A proline at the start of a helix is the landmark of this site on the bacterial ribonuclease VapC. Its ring belongs to a largely nonpolar patch bordered by charged side chains, and a helical minibinder of 78 residues is modelled against that patch.

Target sequence: MTVVVDASVLAAAVADLGTDGAWSEAAIAEATREGRALAGPQIALAEASNVLRRLELAERLETSEVNLARRDLLTLDIEPFPFEPLADRVWELRHNLSIYDGWYVALAEALSCPLLTLDRRLARAPGPACRIITPPGPETSAPSRVHSEVPHDANS

Starting binder sequence: DPILDAVDSLYDEVKDAHDKLPLTKKEKEYFESFLKAIKEAKKKYIDAGKSPDALKRLEKFHRAYAKVFNAIVKNVLS

The two are predicted to dock like this:
């Protein structure tokens, strides 16, 4: 069995980013304990590296911290998958998801496995046919409206 | 022509798995898409006169499609 892990979860896990980092580490550890292999688009590590780069530029991590996190990221055993066999399904999703989000979703659909992400908007998007697992959110106090104005971009 | 042999073999494997394995609706859709893509890739290679560049493109195609296909089958059989 497999689990698809997006760049937000990968970066948060290796950089110890508070509650999101703790959840991300725990989610990966649980998947590993269940015997699940980790998978992603072949650009997943590059996308996670860019998240780390942005954290340094935003002064959320010092250079020594980001260099250590990058080394840890590159040791993760993430099985990479190519775009082209998934491209038609990604294109079908384009009205609701960015191409990058659609690639993660299409891979999880093809492998009949869940997708781990920090992005709750992705979990609510119409279109995906895979289970999308996110951190628990704050308790809801009112129904939310459907938002249609912004492409999903958690992985850039 | 070894690349055509490999691509024909992949086509046969995808067709066989599509017809015989207990696939979800999405897995069946992927295999149907793969069969179509393989036919198109063969045609492009032949239409390009089997040039060295066309050979490289078909080899890349074969590696990509075989990888995703084999992963789906492995998941179905596990």
């Amino acid at each position: 069995m497999t689990v698809v892990v997006d760049a937000s979860v990968l970066a948060a896990a290796v950089a110890d980013l508070g509650t999101d980092g703790a959840w991300s580490e725990a989610a990966i550890a649980e998947a590993t304990r269940e015997g699940r292999a980790l998978a992603g688009p072949q650009i997943a590590l590059a996308e996670a590296s860019n998240v780390l780069r942005r954290l340094e530029l935003a002064e959320r991590l010092e250079t020594s911290e980001v260099n250590l996190a990058r080394r840890d990221l590159l040791t993760l055993d993430i099985e990479p998958f190519p775009f082209e066999p998934l491209a038609d399904r990604v294109w079908e999703l384009r009205h609701n998801l960015s191409i990058y989000d659609g690639w993660y979703v299409a891979l999880a659909e093809a492998l009949s496995c869940p997708l781990l992400t920090l992005d709750r908007r992705l979990a609510r998007a119409p279109g995906p046919a895979c289970r999308i697992i996110t951190p628990p959110g704050p308790e809801t106090s009112a129904p939310s409206r459907v938002h249609s104005e912004v492409p999903h971009d958690a992985n850039s | 022509d070894p690349i055509l042999d490999a691509v024909d073999s992949l086509y046969d494997e995808v067709k066989d798995a599509h017809d015989k394995l207990p696939l979800t609706k999405k897995e069946k859709e992927y295999f149907e898409s793969f069969l179509k893509a393989i036919k198109e890739a063969k045609k492009k290679y032949i239409d390009a006169g089997k040039s060295p560049d066309a050979l490289k493109r078909l080899e890349k195609f074969h590696r990509a499609y075989a990888k995703v296909f084999n992963a789906i089958v492995k998941n179905v059989l596990s």

The proline is target P85, and in the starting design binder F34, A64, Y65 and V68 gather around it. The binder's second helix also reaches target L86, R89, A110 and S112, while its third runs past target E79 to P82 and on to A110 and L111. Every structure and outcome here is a computational prediction, with nothing measured experimentally.

## Candidate 1: Y30L/N75E

The pair Y30L/N75E is predicted to be beneficial and becomes the running best. On helix 2, leucine keeps the tyrosine's packing against target L86 and A110 but gives up its contact with R89 and its hydrogen bond to the A106 backbone. Binder K26 now settles against target R89, E109 and A129.

On helix 3, glutamate trades the asparagine's bond to the target L111 backbone for bonds to the backbone and side chain of T2, and it rests against M1 and L111. Since the mutations arrive together, this comparison cannot apportion the credit.

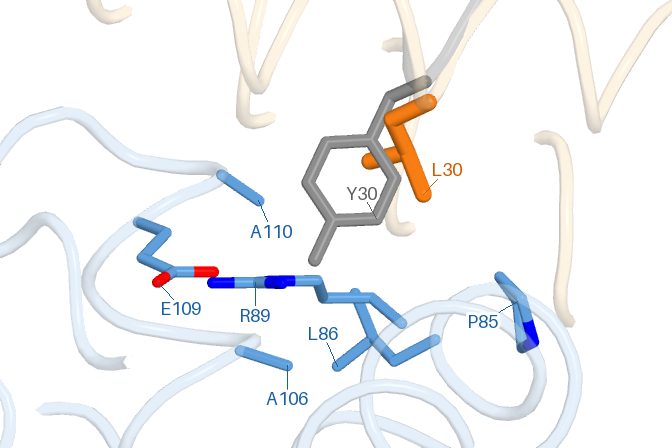
Y30L beside target L86, R89, A106 and A110, with the old side chain gray, the new one orange and target residues blue. Throughout, dashed lines are the polar contacts of just the one model drawn; a bond that most other predictions lack is treated as absent in the text.

## Candidate 2: E27R/Y65F

E27R/Y65F is predicted to be deleterious and is set aside. Arginine on helix 2 keeps the hydrogen bond to target S112 and adds one to the A110 backbone, but no longer packs against A110. Phenylalanine on helix 3 loses the bond to the target E84 backbone. Binder K26 and L30 also shed contacts, so a loosened helix 2 may be the cost, though either mutation could contribute.

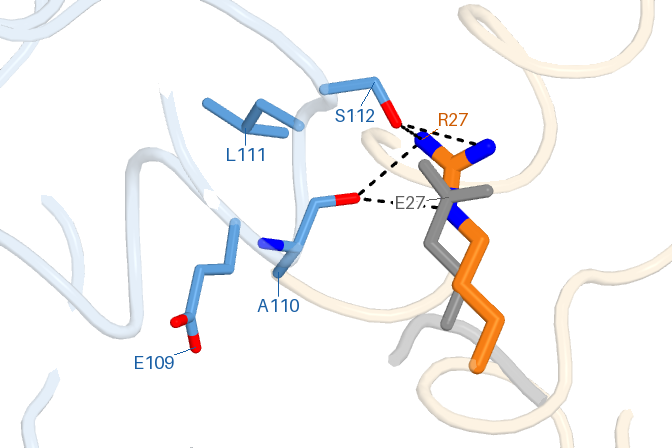
E27R with target E109, A110, L111 and S112.

## Candidate 3: E75K

The charge reversal E75K is predicted to be strongly deleterious. Lysine only grazes target L111, with no bond to T2 or contact with M1, and binder K26 loses its packing too. A likely reason is that lysine's side chain cannot accept hydrogen bonds as glutamate's does.

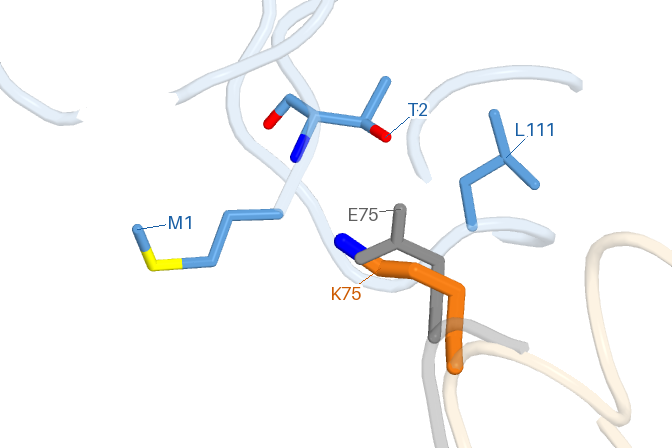
E75K with target M1, T2 and L111.

## Candidate 4: L30D

For L30D, the predicted effect is strongly deleterious. Leucine lies against target L86 and A110, whereas aspartate scarcely reaches A110, and binder K26 and E27 lose contacts as well. A carboxylate is costly to pull out of water, and this nonpolar surface probably offers little in return.

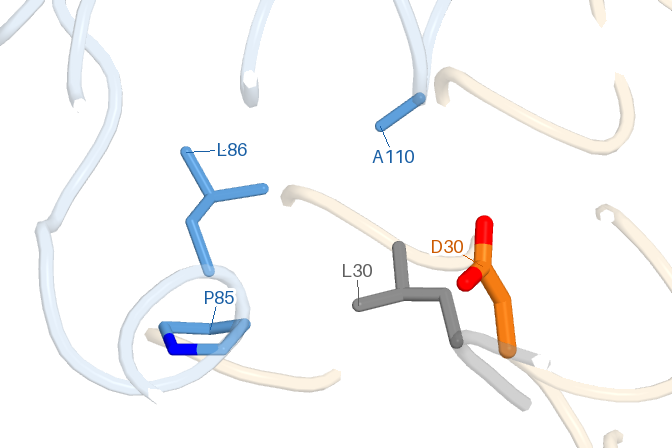
L30D with target P85, L86 and A110.

## Candidate 5: I72L

I72L, on helix 3, is predicted to be strongly deleterious. Both isomers touch target A110, so that contact does not explain the result. Binder K26 and E27 lose packing, while K60 gains a salt bridge to target E84. Moving the side chain's branch outward may disturb how the helices sit.

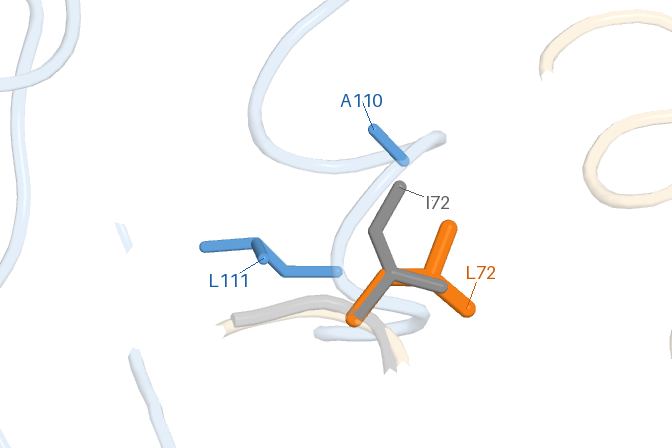
I72L with target A110 and L111.

## Candidate 6: E75L

The prediction for E75L is strongly deleterious. Leucine preserves the packing against target M1 and L111 but cannot hydrogen-bond to T2. Nonpolar contact alone therefore seems insufficient at this end of the interface.

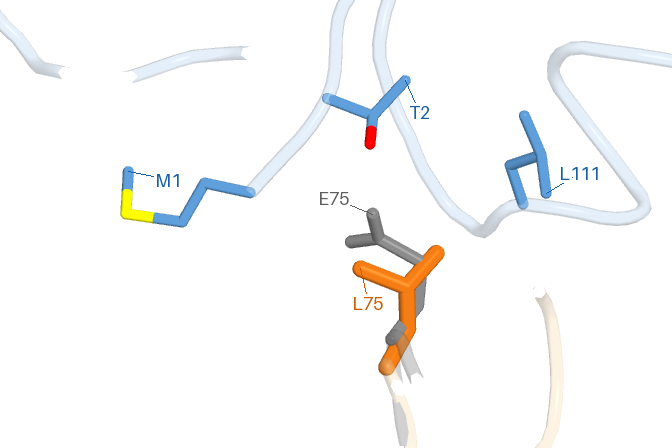
E75L beside target M1, T2 and L111.

## Candidate 7: A64D/E75N

Together, A64D/E75N are predicted to be neutral, and the running best remains Y30L/N75E. Aspartate on helix 3 keeps alanine's contacts with target P82 and P85, although it brings a negative charge near E84. Asparagine bonds to the target L111 backbone in place of T2, and binder K67 loses its salt bridge to target E79. Both mutations may be mild, or their effects may cancel.

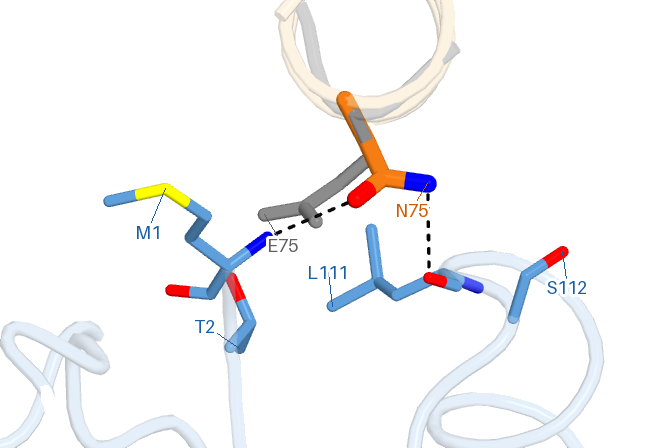
E75N with target M1, T2, L111 and S112.

## Candidate 8: Y65F

On its own, Y65F is predicted to be neutral and is not retained. The ring still covers target E84 and P85, so the hydroxyl's bond to the E84 backbone appears dispensable. This points to E27R as the likelier liability in candidate 2.

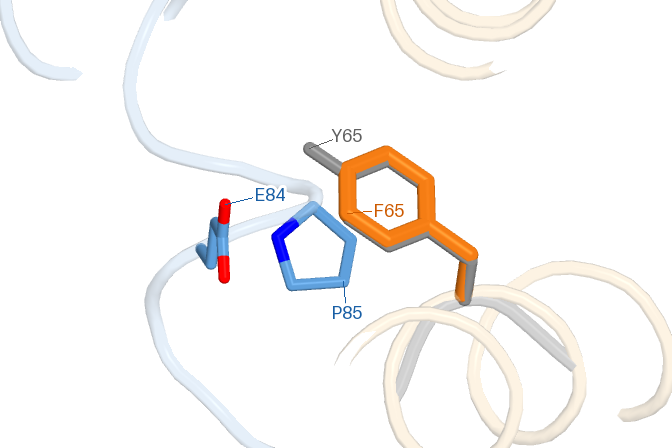
Y65F with target E84 and P85.

## Candidate 9: I72V

I72V is predicted to be beneficial and joins Y30L/N75E in the running best. Valine still meets target A110, and binder L30 loses its contact with target L86, so the contacts offer no clear explanation. Valine branches next to the backbone like isoleucine but is one carbon smaller. Taken with I72L, this suggests a tight space that suits a compact side chain.

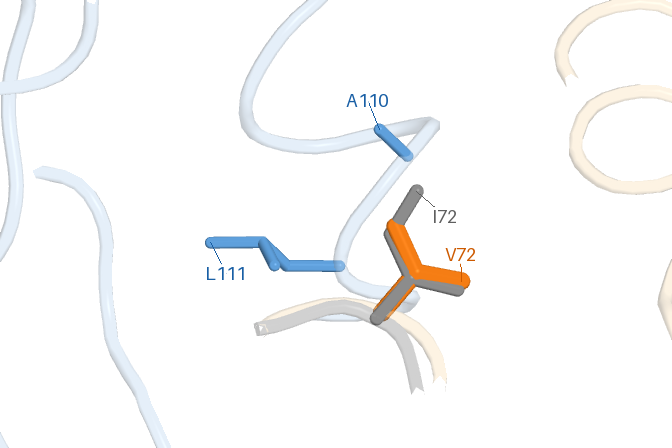
I72V beside target A110 and L111.

## Candidate 10: A71M

A deleterious effect is predicted for A71M. Alanine on helix 3 touches only target F81, while methionine also reaches T2 and L111. Extra contact need not help: the long, flexible chain may crowd the region where binder E75 meets those same two residues.

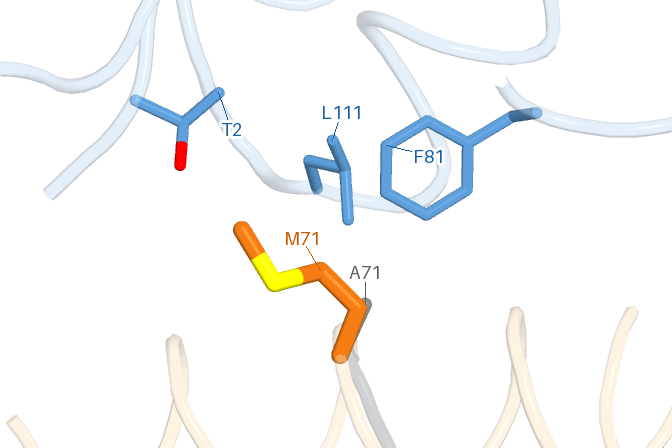
A71M with target T2, F81 and L111.

## Candidate 11: E27Q

E27Q is predicted to be beneficial, making the running best E27Q/Y30L/I72V/N75E. Glutamine stays against target A110 and exchanges the hydrogen bond with S112 for one with the A110 backbone. Unlike a carboxylate, an amide can donate to a backbone carbonyl. Arginine also bonds to that backbone in candidate 2 but lacks the packing, so the advantage may lie in having both.

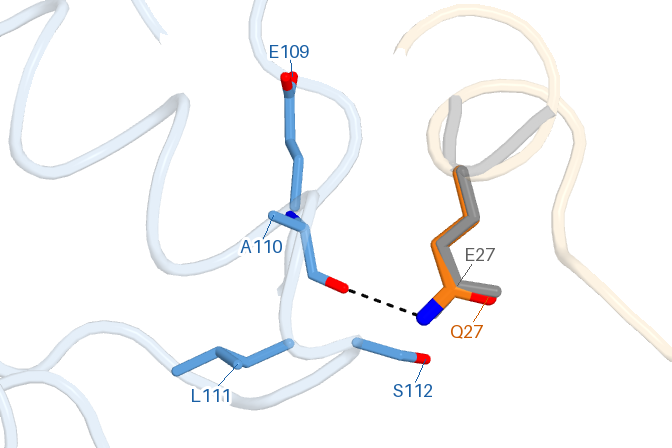
E27Q with target E109, A110, L111 and S112.

## Candidate 12: K26M

K26M, on helix 2, is predicted to be neutral, so lysine stays. Methionine lies against the same target residues, R89, E109 and A129, and removes a positive charge near R89. The position seems to work through the length of its side chain, with charge mattering little.

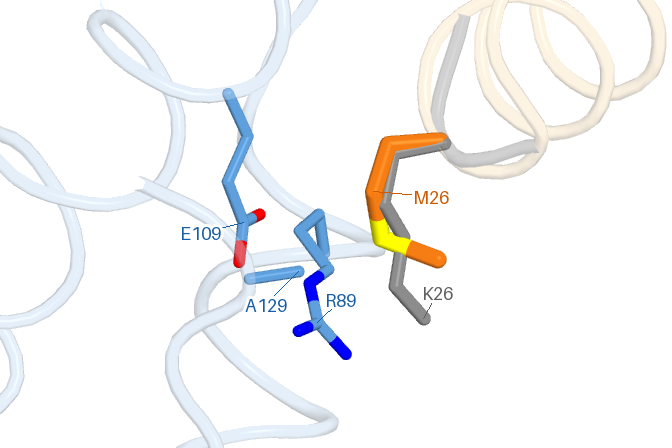
K26M with target R89, E109 and A129.

## Candidate 13: F34Y

The predicted effect of F34Y is neutral, and it is not carried forward. This helix 2 ring remains on target P85, and the new hydroxyl bonds to the proline's backbone. Such a bond may merely replace one with water.

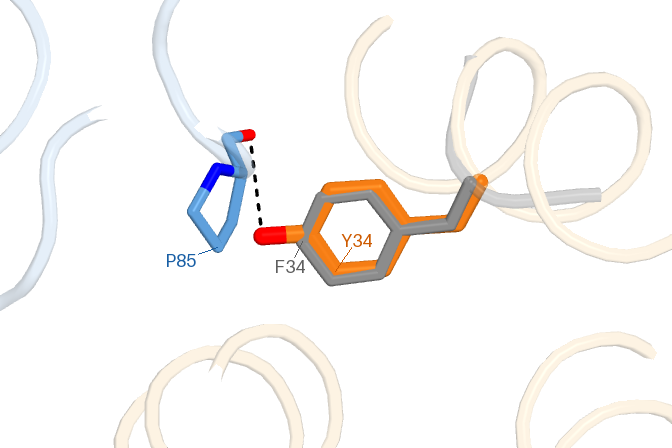
F34Y with target P85.

## Candidate 14: E75N

Alone, E75N is predicted to be neutral, leaving glutamate in place. Asparagine loses contact with target M1 but still touches L111 and bonds to T2. Set beside lysine and leucine, it suggests that hydrogen bonding matters here more than negative charge. It also hints that Y30L supplies the gain in candidate 1, although the background now differs.

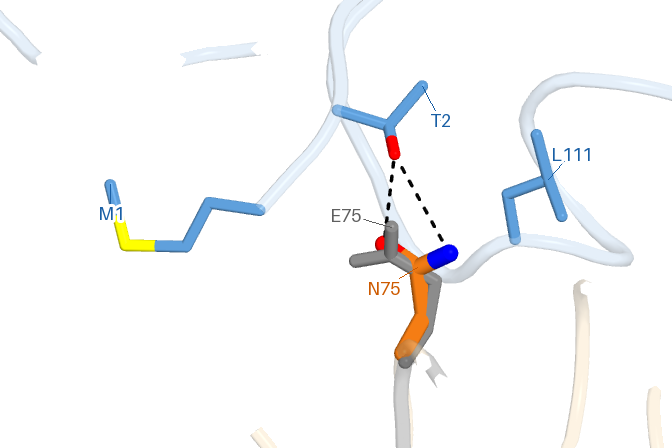
E75N beside target M1, T2 and L111.

## Candidate 15: A64M/Y65N

The combination A64M/Y65N is predicted to be deleterious. Methionine adds contact with target E84, and binder S33 gains a hydrogen bond to target D88. Asparagine still touches target P85 but loses both the packing and the backbone bond at E84. Removal of the aromatic ring is a plausible cause, though neither mutation is isolated.

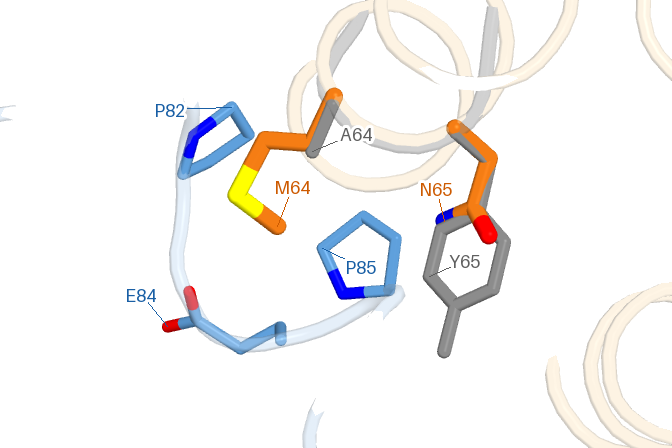
A64M/Y65N with target P82, E84 and P85.

## Candidate 16: Q27L

Q27L is predicted to be deleterious. Leucine touches target A110 but cannot bond to its backbone. Binder K26 also loses its packing against target R89, and the easing of a like-charge approach between binder E29 and target E92 does not make up the loss. Position 27 again appears to need a polar tip as well as packing.

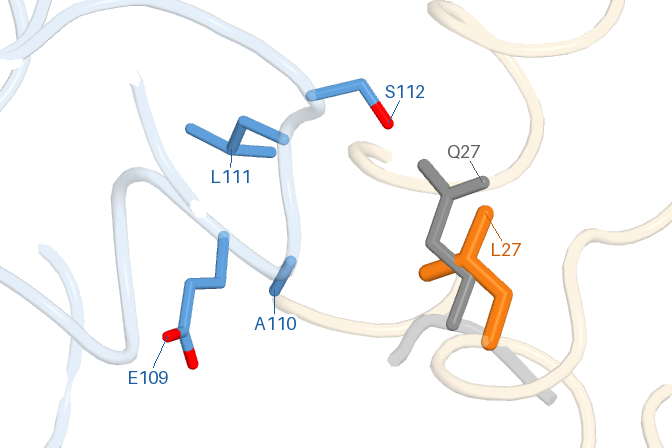
Q27L beside target E109, A110, L111 and S112.

## Candidate 17: A71D

With A71D, the predicted outcome is deleterious. Aspartate keeps the contact with target F81 but sits near the like charge of E79, and binder K67 loses its bond to the target P80 backbone. Repulsion probably contributes, and the methionine result suggests that added bulk is unwelcome too.

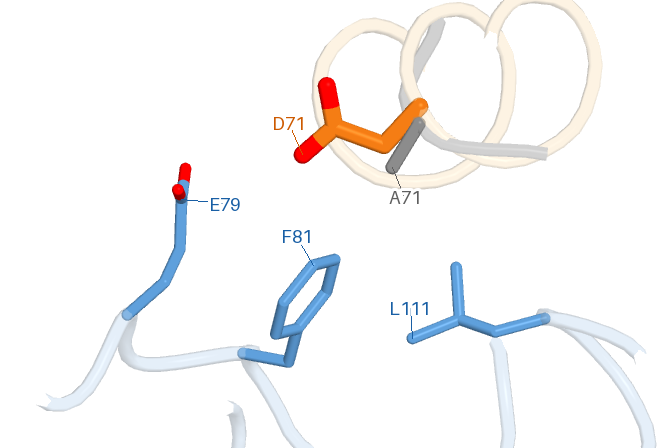
A71D with target E79, F81 and L111.

## Candidate 18: A64L

A64L is predicted to be neutral and is not kept. Leucine retains the contacts with target P82 and P85 and extends to E84. There seems to be room for a larger side chain here, with little reward for filling it.

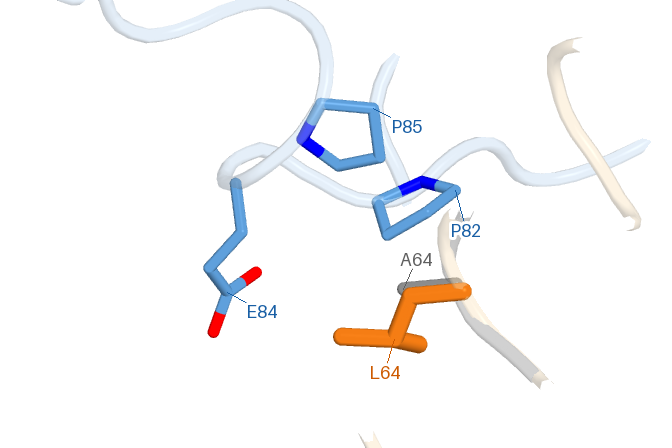
A64L with target P82, E84 and P85.

## Candidate 19: K67R

For K67R, on helix 3, the prediction is neutral, and the running best stands. Arginine keeps the bond to the target P80 backbone and the packing against F81, but loses lysine's contact and salt bridge with E79. The shared interactions may thus matter more than the ion pair.

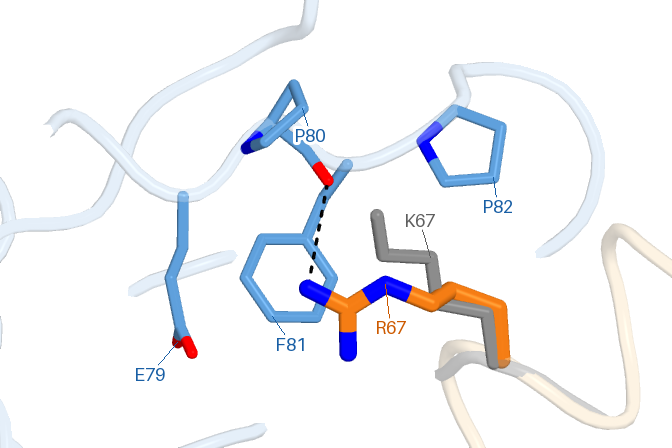
K67R with target E79, P80, F81 and P82.

## The overall best design

Candidate 11, carrying E27Q/Y30L/I72V/N75E, is the best of the series. It is predicted to be far better than the starting design, and its interface is modelled with confidence.

Final binder sequence: DPILDAVDSLYDEVKDAHDKLPLTKKQKELFESFLKAIKEAKKKYIDAGKSPDALKRLEKFHRAYAKVFNAVVKEVLS

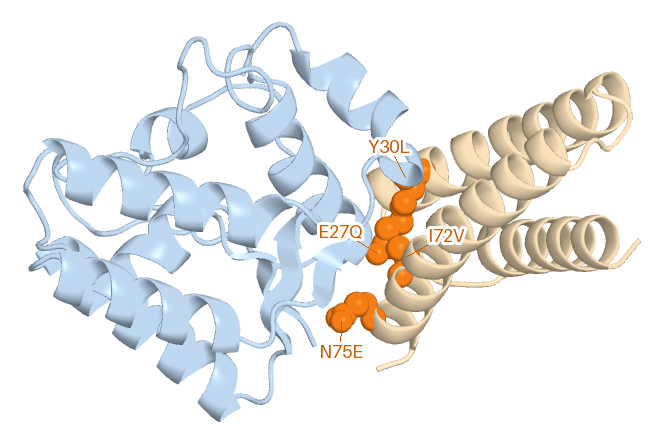
The whole final complex, with the target pale blue, the binder pale orange and side chains that differ from the start as orange spheres.

## What the target wants from a binder

Around target A110, the predictions favor a close fit from modest side chains: leucine at binder position 30, valine at 72, and glutamine at 27, which both packs and bonds to the backbone. At target T2 and L111, they favor a hydrogen-bonding residue at binder position 75, with glutamate and asparagine about equal.

Target P85 is covered by aromatic rings at binder positions 34 and 65, where phenylalanine and tyrosine serve alike, and by binder V68, which is never varied. Against target F81, the predictions favor alanine at binder position 71 and accept lysine or arginine at 67. Binder position 26 takes lysine or methionine, and 64 tolerates added bulk.

The changes most strongly disfavored in the binder are aspartate at 30, leucine at 72, and lysine or leucine at 75. The predictions also argue against methionine or aspartate at 71 and leucine at 27, and, less certainly because each comes paired with another mutation, against arginine at 27 and loss of the ring at 65.